Tuning a minibinder against an Imm26 family immunity protein

A loop phenylalanine, with arginines and a short hydrophobic stretch nearby, marks this site on an Imm26 family immunity protein from Curtobacterium. Our binder is a helical miniprotein of 63 residues. Every structure and outcome here is computed, and none is measured.

Target: MSGQSTTNDVKPGDFLAIPLGDGRADIAHVVDQTTRALYVVVFDCPVSASPTPEEVARARTATPLFATLTFDARVRPGMWTIVGSSPPDPDHFLPAFTYAAAETNGVWVTDFHDSRQRPATEDESKSIPRRTIRSPMVLEQAVRAHEDLAPWLPAFEELRYRPTPTSRQLFGP

Starting binder: MKTEKEKILIILEIIQAMILNYIYNSKEGKILLDDSEPLKKLIDKILKSEEFKDYVKKFVYPD

Predicted complex (target, then binder):
């Protein structure tokens, strides 16, 4: 049997309101997902924690602040809310990842869906982000820290959005 | 500052993140999706690891 709320599962294109704790929220856009993880981009435009569609649309046009793989552990209990949806832009936002395979003693690059892999070049090993899934709590604390509502921790620097080559750029369609 | 309920929820999220990183970043982990016995061993290994203890210190007990 599918889950209790089959119409409310998070999907690509959804906007998530990440609460700041002061009546405001930051808006994250779900760019894509894997079987068990979500890739989100957070925008640098705090809005009301119960935002209007116009506020969500405006936030989407702001500078990207953070991007990370995460998961739906705060969405299902309603701590993060789905506040809209629009087509994602994977040609702009959907990354490739590097990972270290112990069996090969090397760094590899993969497309987002782990469908194509190859050894990474030296430049790719330095520039393409390492595949890492971070808890929703870590992302929430990072957005609060950016808004001066919590201490900034060095680990949050790894969440900062950086324009890196996308899966489409490195592997094609 | 954080309630005991909040601390428990954060710990569960840390465990989930560590499991997902193992699943997606290792060949052995990709086999785990439906087999509970290796998952029980992974959870025990996580709870004993220095990485888990460090995350708990940083995010549950930050002092």
């Amino acid at each position: 049997m599918s889950g209790q709320s089959t119409t409310n599962d998070v999907k690509p294109g959804d906007f998530l309101a990440i609460p700041l704790g002061d009546g405001r929220a930051d808006i994250a856009h779900v760019v894509d997902q894997t079987t068990r993880a979500l890739y989100v981009v957070v925008f640098d435009c705090p809005v009301s924690a119960s935002p209007t569609p116009e506020e969500v649309a405006r936030a989407r046009t702001a500078t990207p602040l953070f991007a990370t793989l995460t998961f739906d552990a705060r969405v299902r209990p309603g701590m993060w809310t789905i506040v809209g949806s629009s087509p994602p832009d994977p040609d702009h936002f959907l990354p490739a990842f590097t990972y270290a395979a112990a069996e090969t003693n090397g760094v590899w690059v993969t497309d987002f869906h782990d469908s194509r892999q190859r050894p990474a070049t030296e430049d790719e090993s330095k520039s393409i982000p390492r595949r890492t899934i971070r808890s929703p709590m870590v992302l929430e604390q990072a957005v609060r820290a950016h808004e001066d509502l919590a201490p900034w921790l060095p680990a949050f620097e790894e969440l900062r959005y950086r324009p890196t080559p996308t899966s489409r750029q490195l592997f094609g369609p | 500052m954080k309630t005991e309920k909040e601390k428990i929820l954060i710990i569960l999220e840390i465990i989930q993140a560590m499991i997902l990183n193992y699943i997606y970043n290792s060949k052995e982990g990709k086999i785990l999706l439906d087999d509970s016995e290796p998952l029980k061993k992974l959870i025990d290994k996580i709870l004993k690891s220095e990485e888990f203890k460090d995350y708990v210190k940083k995010f549950v007990y930050p002092d």

The binder's first helix lies across that phenylalanine, target F71. Each mutant is compared with the parent sequence, meaning the best design so far. Mutations always refer to the binder.

1. Problem: What does Y24F do? Binder Y24, in the first helix, touches target T34, R36 and I133 and hydrogen-bonds to T34, the R36 backbone and, through its own backbone, R131. Solution: Computed binding is about level, so the parent stays. F24 loses the bonds to T34 and R36 but rests against T34, A37, R131 and I133, suggesting that packing can stand in for the hydroxyl.

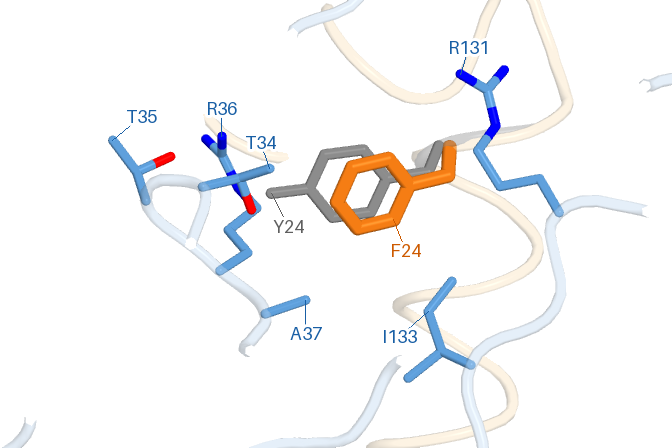
Y24F beside target T34, R36 and I133, with the old side chain gray, the new one orange and target residues blue. Each close-up shows one of several predicted models, with close polar atoms joined by dashes; the description keeps to bonds found in a majority of the models.

2. Problem: How does L39K fare, at a third-helix position with no lasting target contact? Solution: Predicted affinity increases, and this mutant becomes the parent. Binder K39 sits near the like charge of target R36, while binder E28 no longer crowds target E103. These contacts do not clearly explain the gain.

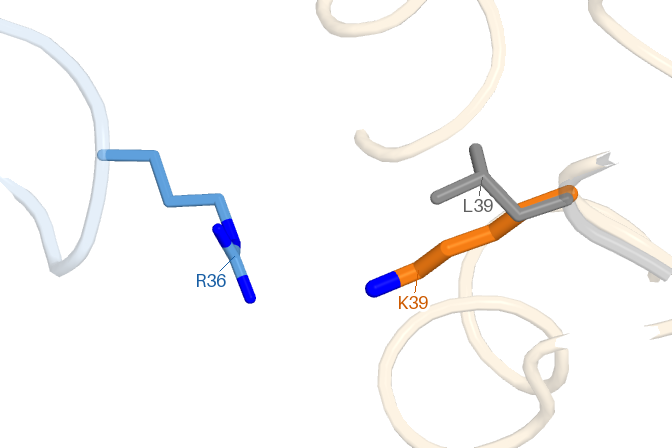
L39K with target R36.

3. Problem: What about E13I, L20Y and N21F together? In the first helix, E13 touches target A73 and M137, forms a salt bridge with R74 and hydrogen-bonds to the M137 backbone. L20 touches target R36, F71 and I133, and N21 bonds to the I133 backbone. Solution: Computed binding goes down sharply, and no reliable pose emerges. Lost polar anchors and added bulk may both contribute.

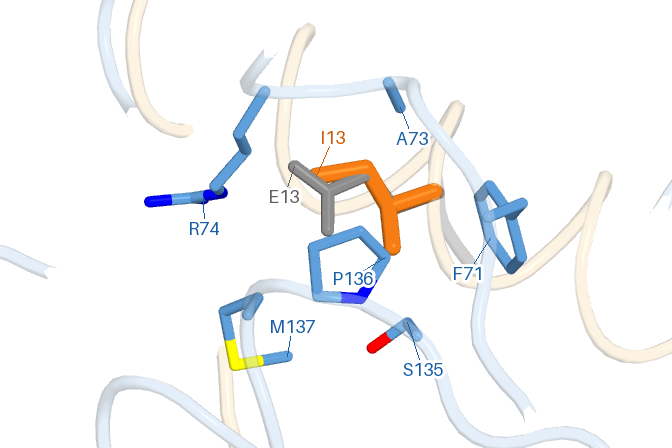
E13I, overlaid on the earlier design's pose, with target F71, R74 and M137.

4. Problem: What happens with Y24H, replacing the tyrosine against target T34, R36 and I133? Solution: The mutant underperforms in silico. H24 bonds to the target's T35 backbone but gives up the tyrosine's hydrogen bonds, and binder N25 loses the R131 side chain. The smaller ring may anchor this end less well in this sequence.

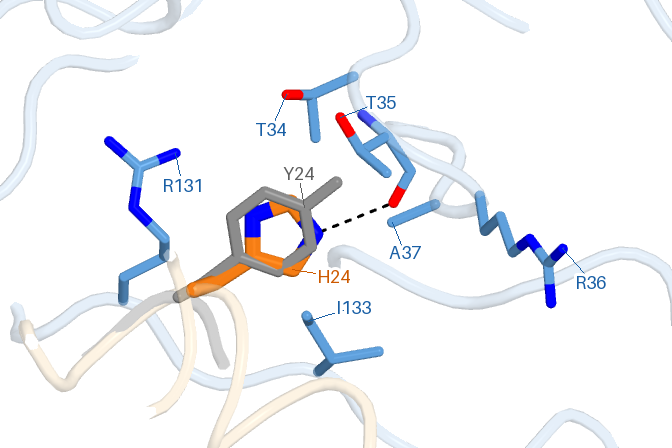
Y24H among target T34, T35, R131 and I133.

5. Problem: What does E13K do to the position that pairs with target R74 and the M137 backbone? Solution: Predicted affinity decreases steeply, and the binder cannot be placed with confidence. Lysine probably brings an unwelcome positive charge up to R74.

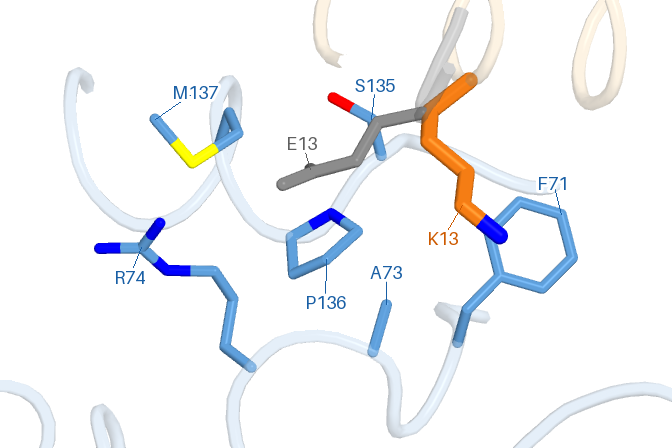
E13K with target A73, R74 and M137.

6. Problem: How do L33M and F59E fare? Loop residue L33 touches target R36, and F59, in the fourth helix, lies against target M137, V138 and L153. Solution: The pair is computed to be unfavorable. M33 still reaches R36, but E59 keeps only M137. A carboxylate on a hydrophobic patch is the likelier culprit, though neither mutation is tested alone.

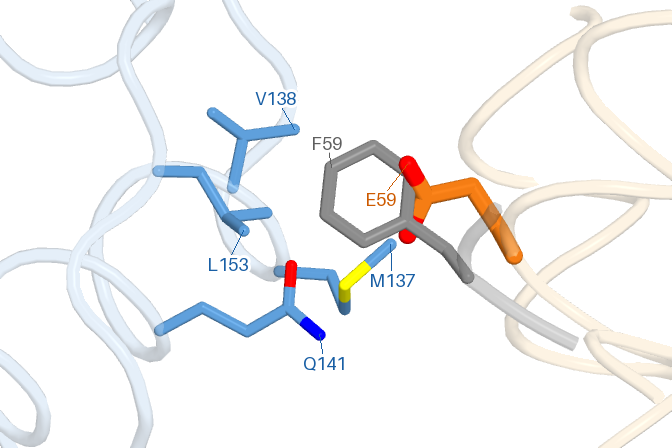
F59E with target M137, V138 and L153.

7. Problem: What about Q16Y, where the first-helix glutamine leans on target F71? Solution: Computed binding goes down. Y16 still meets F71, but binder Y24 slips off target R36, hinting that the larger ring disturbs how the helix sits.

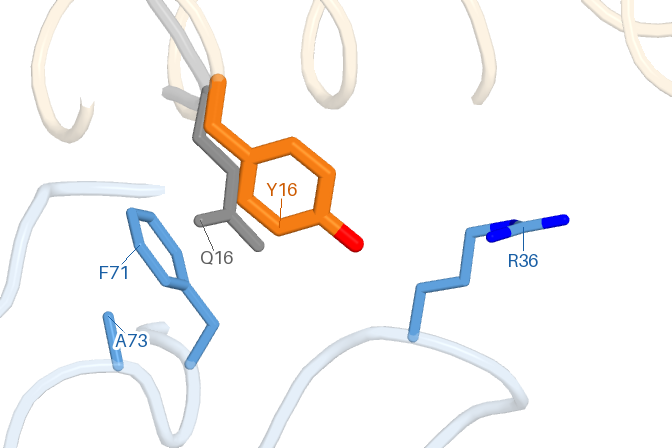
Q16Y near target R36, F71 and A73.

8. Problem: What follows from E13P, at the glutamate linked to target R74 and M137? Solution: This mutant is far inferior by the score. P13 touches target F71 and A73 but loses R74 and M137. Proline also lacks the backbone NH a helix needs, which probably adds to the cost.

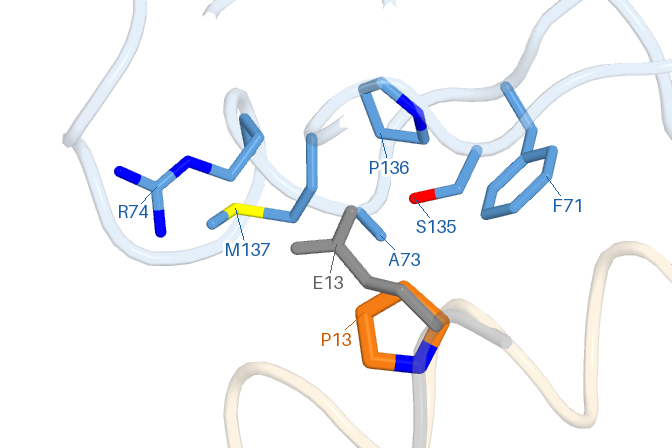
E13P with target F71, A73, R74 and M137.

9. Problem: How do Y24H, K27P and L32A behave together? Y24 bonds to target T34 and R36, second-helix K27 grazes target E103, and loop residue L32 has no steady partner. Solution: Predicted affinity is essentially unchanged, and the parent stays. H24 again bonds to the T35 backbone, while P27 and A32 make no regular contact. The companions seem to offset the histidine's earlier cost, but the contacts do not show how.

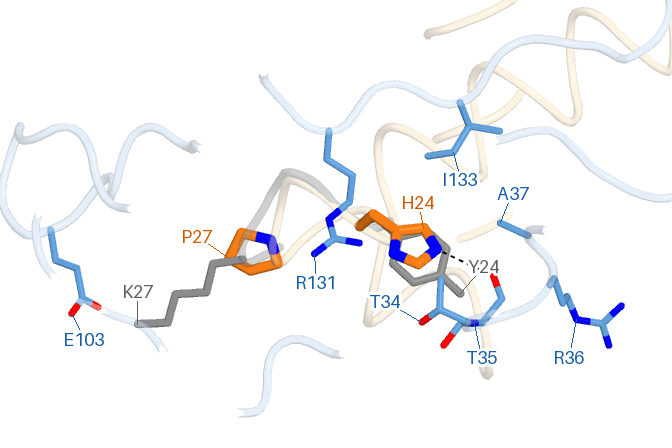
Y24H and K27P with target T34, T35, E103 and R131.

10. Problem: What do L9E and S26T do? Neither first-helix L9 nor loop residue S26 has a consistent target contact. Solution: Computed binding goes up, and both mutations are carried forward. E9 just brushes target M79, and T26 stays clear of the target. An acid may suit this arginine-bearing site, but the contacts credit neither mutation.

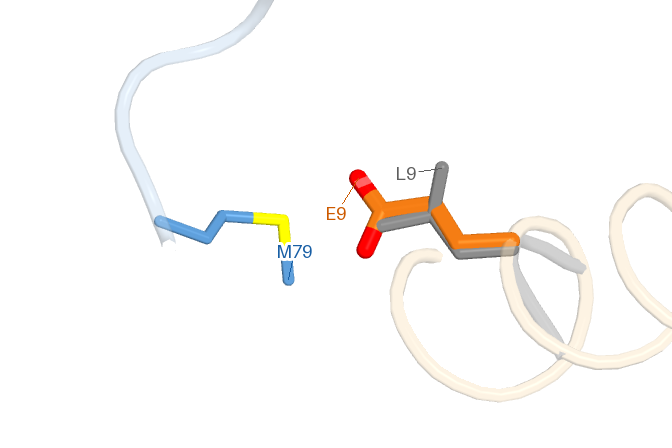
L9E with target M79.

11. Problem: What about E13M with F59Y? E13 holds target R74 and the M137 backbone, while F59 covers M137, V138 and L153. Solution: The mutant ties in silico and is not kept. M13 lies against target F71, A73, R74, P136 and M137, and Y59 retains V138 and L153. A flexible, uncharged side chain may replace polar bonds with packing, although Y59 could be masking a loss.

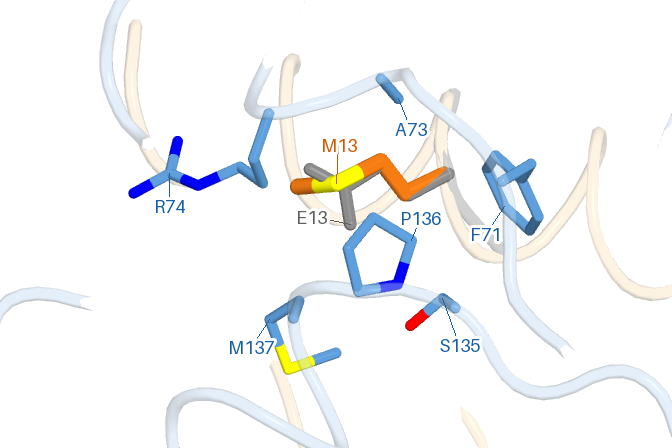
E13M among target F71, R74, P136 and M137.

12. Problem: How do K2A, E9D and L32G fare? K2, in the N-terminal loop, has no steady partner, while E9 and L32 skim target M79 and R36, respectively. Solution: Predicted affinity decreases. None of the new residues holds a contact, and binder L33 leaves R36. Aspartate's shorter reach or a loop loosened by glycine could be responsible.

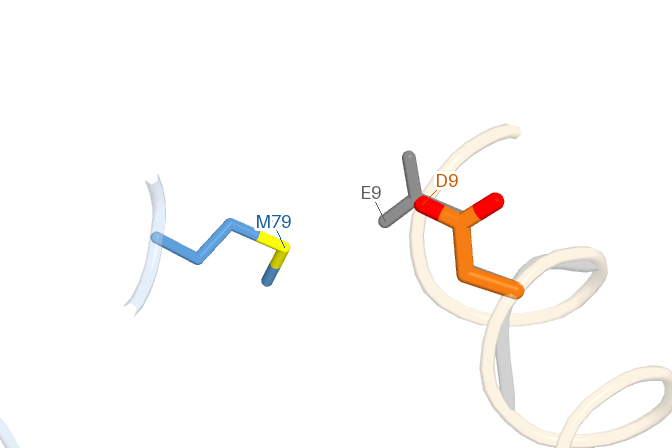
E9D with target M79.

13. Problem: What does Y24H do in the current parent, where the tyrosine contacts target T34, R36, R131 and I133? Solution: It is computed to be strongly unfavorable. H24 bonds to the T35 backbone, but its predecessor's hydrogen bonds vanish. Binder N25 loses its bond to the R131 side chain, and binder L33 and K58 leave target R36 and L153, suggesting a more widely loosened interface.

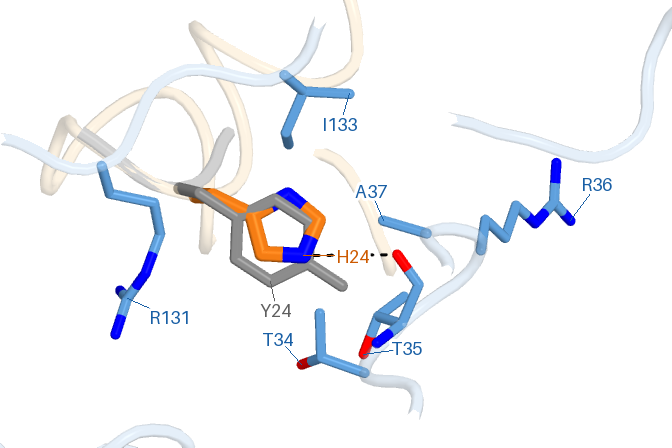
Y24H with target T34, T35, R36 and R131.

14. Problem: What happens when K2L, Y24H and F59Y are combined? K2 has no regular contact, Y24 bonds to target T34, R36 and R131, and F59 touches M137, V138 and L153. Solution: The mutant outperforms in silico and becomes the parent. L2 reaches target Q141, and Y59 rests on V138 and A155. H24 now bonds to T34 and R131 as well as the T35 backbone. Binder E9 takes over the R74 salt bridge from E13, and binder E6 meets M137. A subtly reseated helix may suit histidine, but no single mutation can claim the gain.

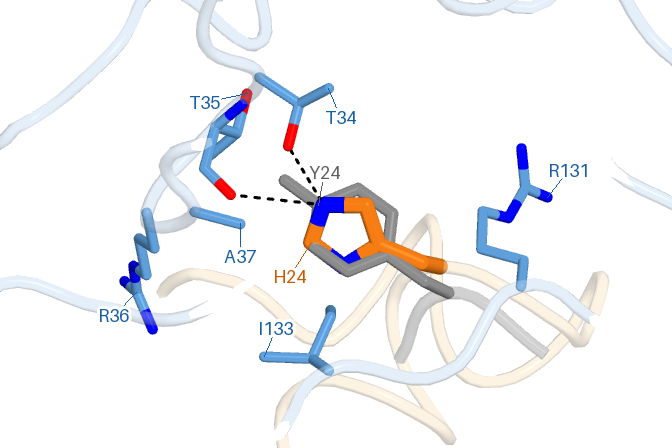
Y24H beside target T34, T35, R131 and I133.

15. Problem: What about I14L and K27P? First-helix I14 has no stable contact, while K27 touches target E103 and bonds to it through its backbone. Solution: Computed binding goes down. L14 only grazes target S135, and P27 loses E103. Proline cannot donate a backbone hydrogen bond, which may matter more than in mutant 9, whose parent lacks that bond.

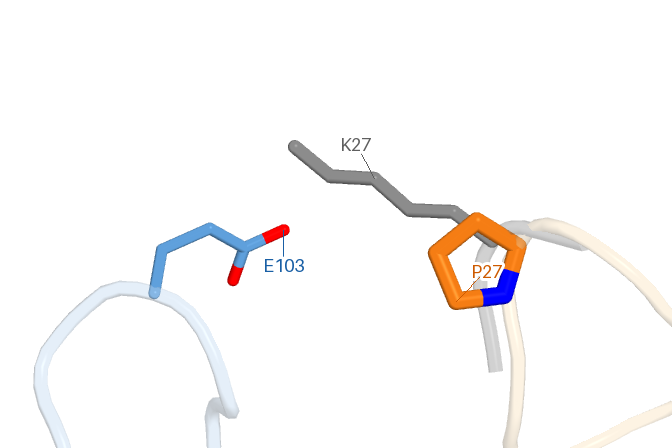
K27P with target E103.

16. Problem: How do Q16K, H24Y and Y59F fare? Q16 touches target F71, H24 bonds to T34, T35 and R131, and Y59 lies on V138 and A155. Solution: Predicted affinity decreases greatly, and the pose moves. K16 keeps F71 and Y24 bonds to T34, but F59 finds no lasting partner. The R74 salt bridge returns from binder E9 to E13, and binder L2 and E6 lose their contacts. Since Y24 and F59 serve earlier parents well, the cause may be K16 or the particular combination.

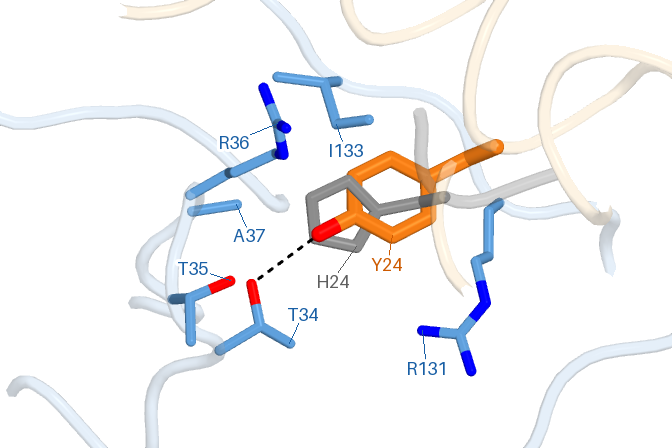
H24Y with target T34, R36, R131 and I133.

The best design is mutant 14, which carries K2L, L9E, Y24H, S26T, L39K and F59Y. It is far superior to the start by the score, and its interface is predicted with confidence.

Final binder: MLTEKEKIEIILEIIQAMILNYIHNTKEGKILLDDSEPKKKLIDKILKSEEFKDYVKKYVYPD

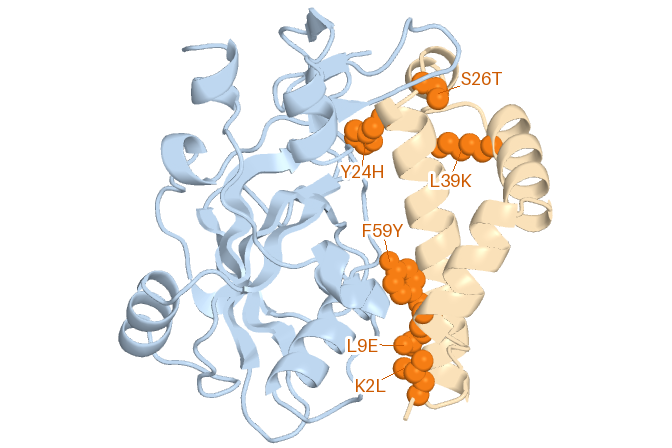
The final complex, with the target pale blue, the binder pale orange and side chains that differ from the start as orange spheres.

So what does this target want? The predictions favor a helix that lays nonpolar side chains, binder I10, A17 and L20, along target M137, F71 and I133, with binder N21 and N25 hydrogen-bonding to the target backbone. They favor an acid within reach of target R74, from binder position 9 or 13. Position 13 suits glutamate, and tolerates methionine alongside Y59. Position 24 works with tyrosine or phenylalanine, whereas histidine is part of a gain only alongside L2 and Y59. Position 59 appears to need an aromatic ring against target V138.

The predictions disfavor lysine or proline at 13 and tyrosine in place of Q16. With less certainty, since these come in combinations, they also argue against bulky rings at 20 and 21, an acid at 59, and proline at 27 when that backbone bonds to target E103.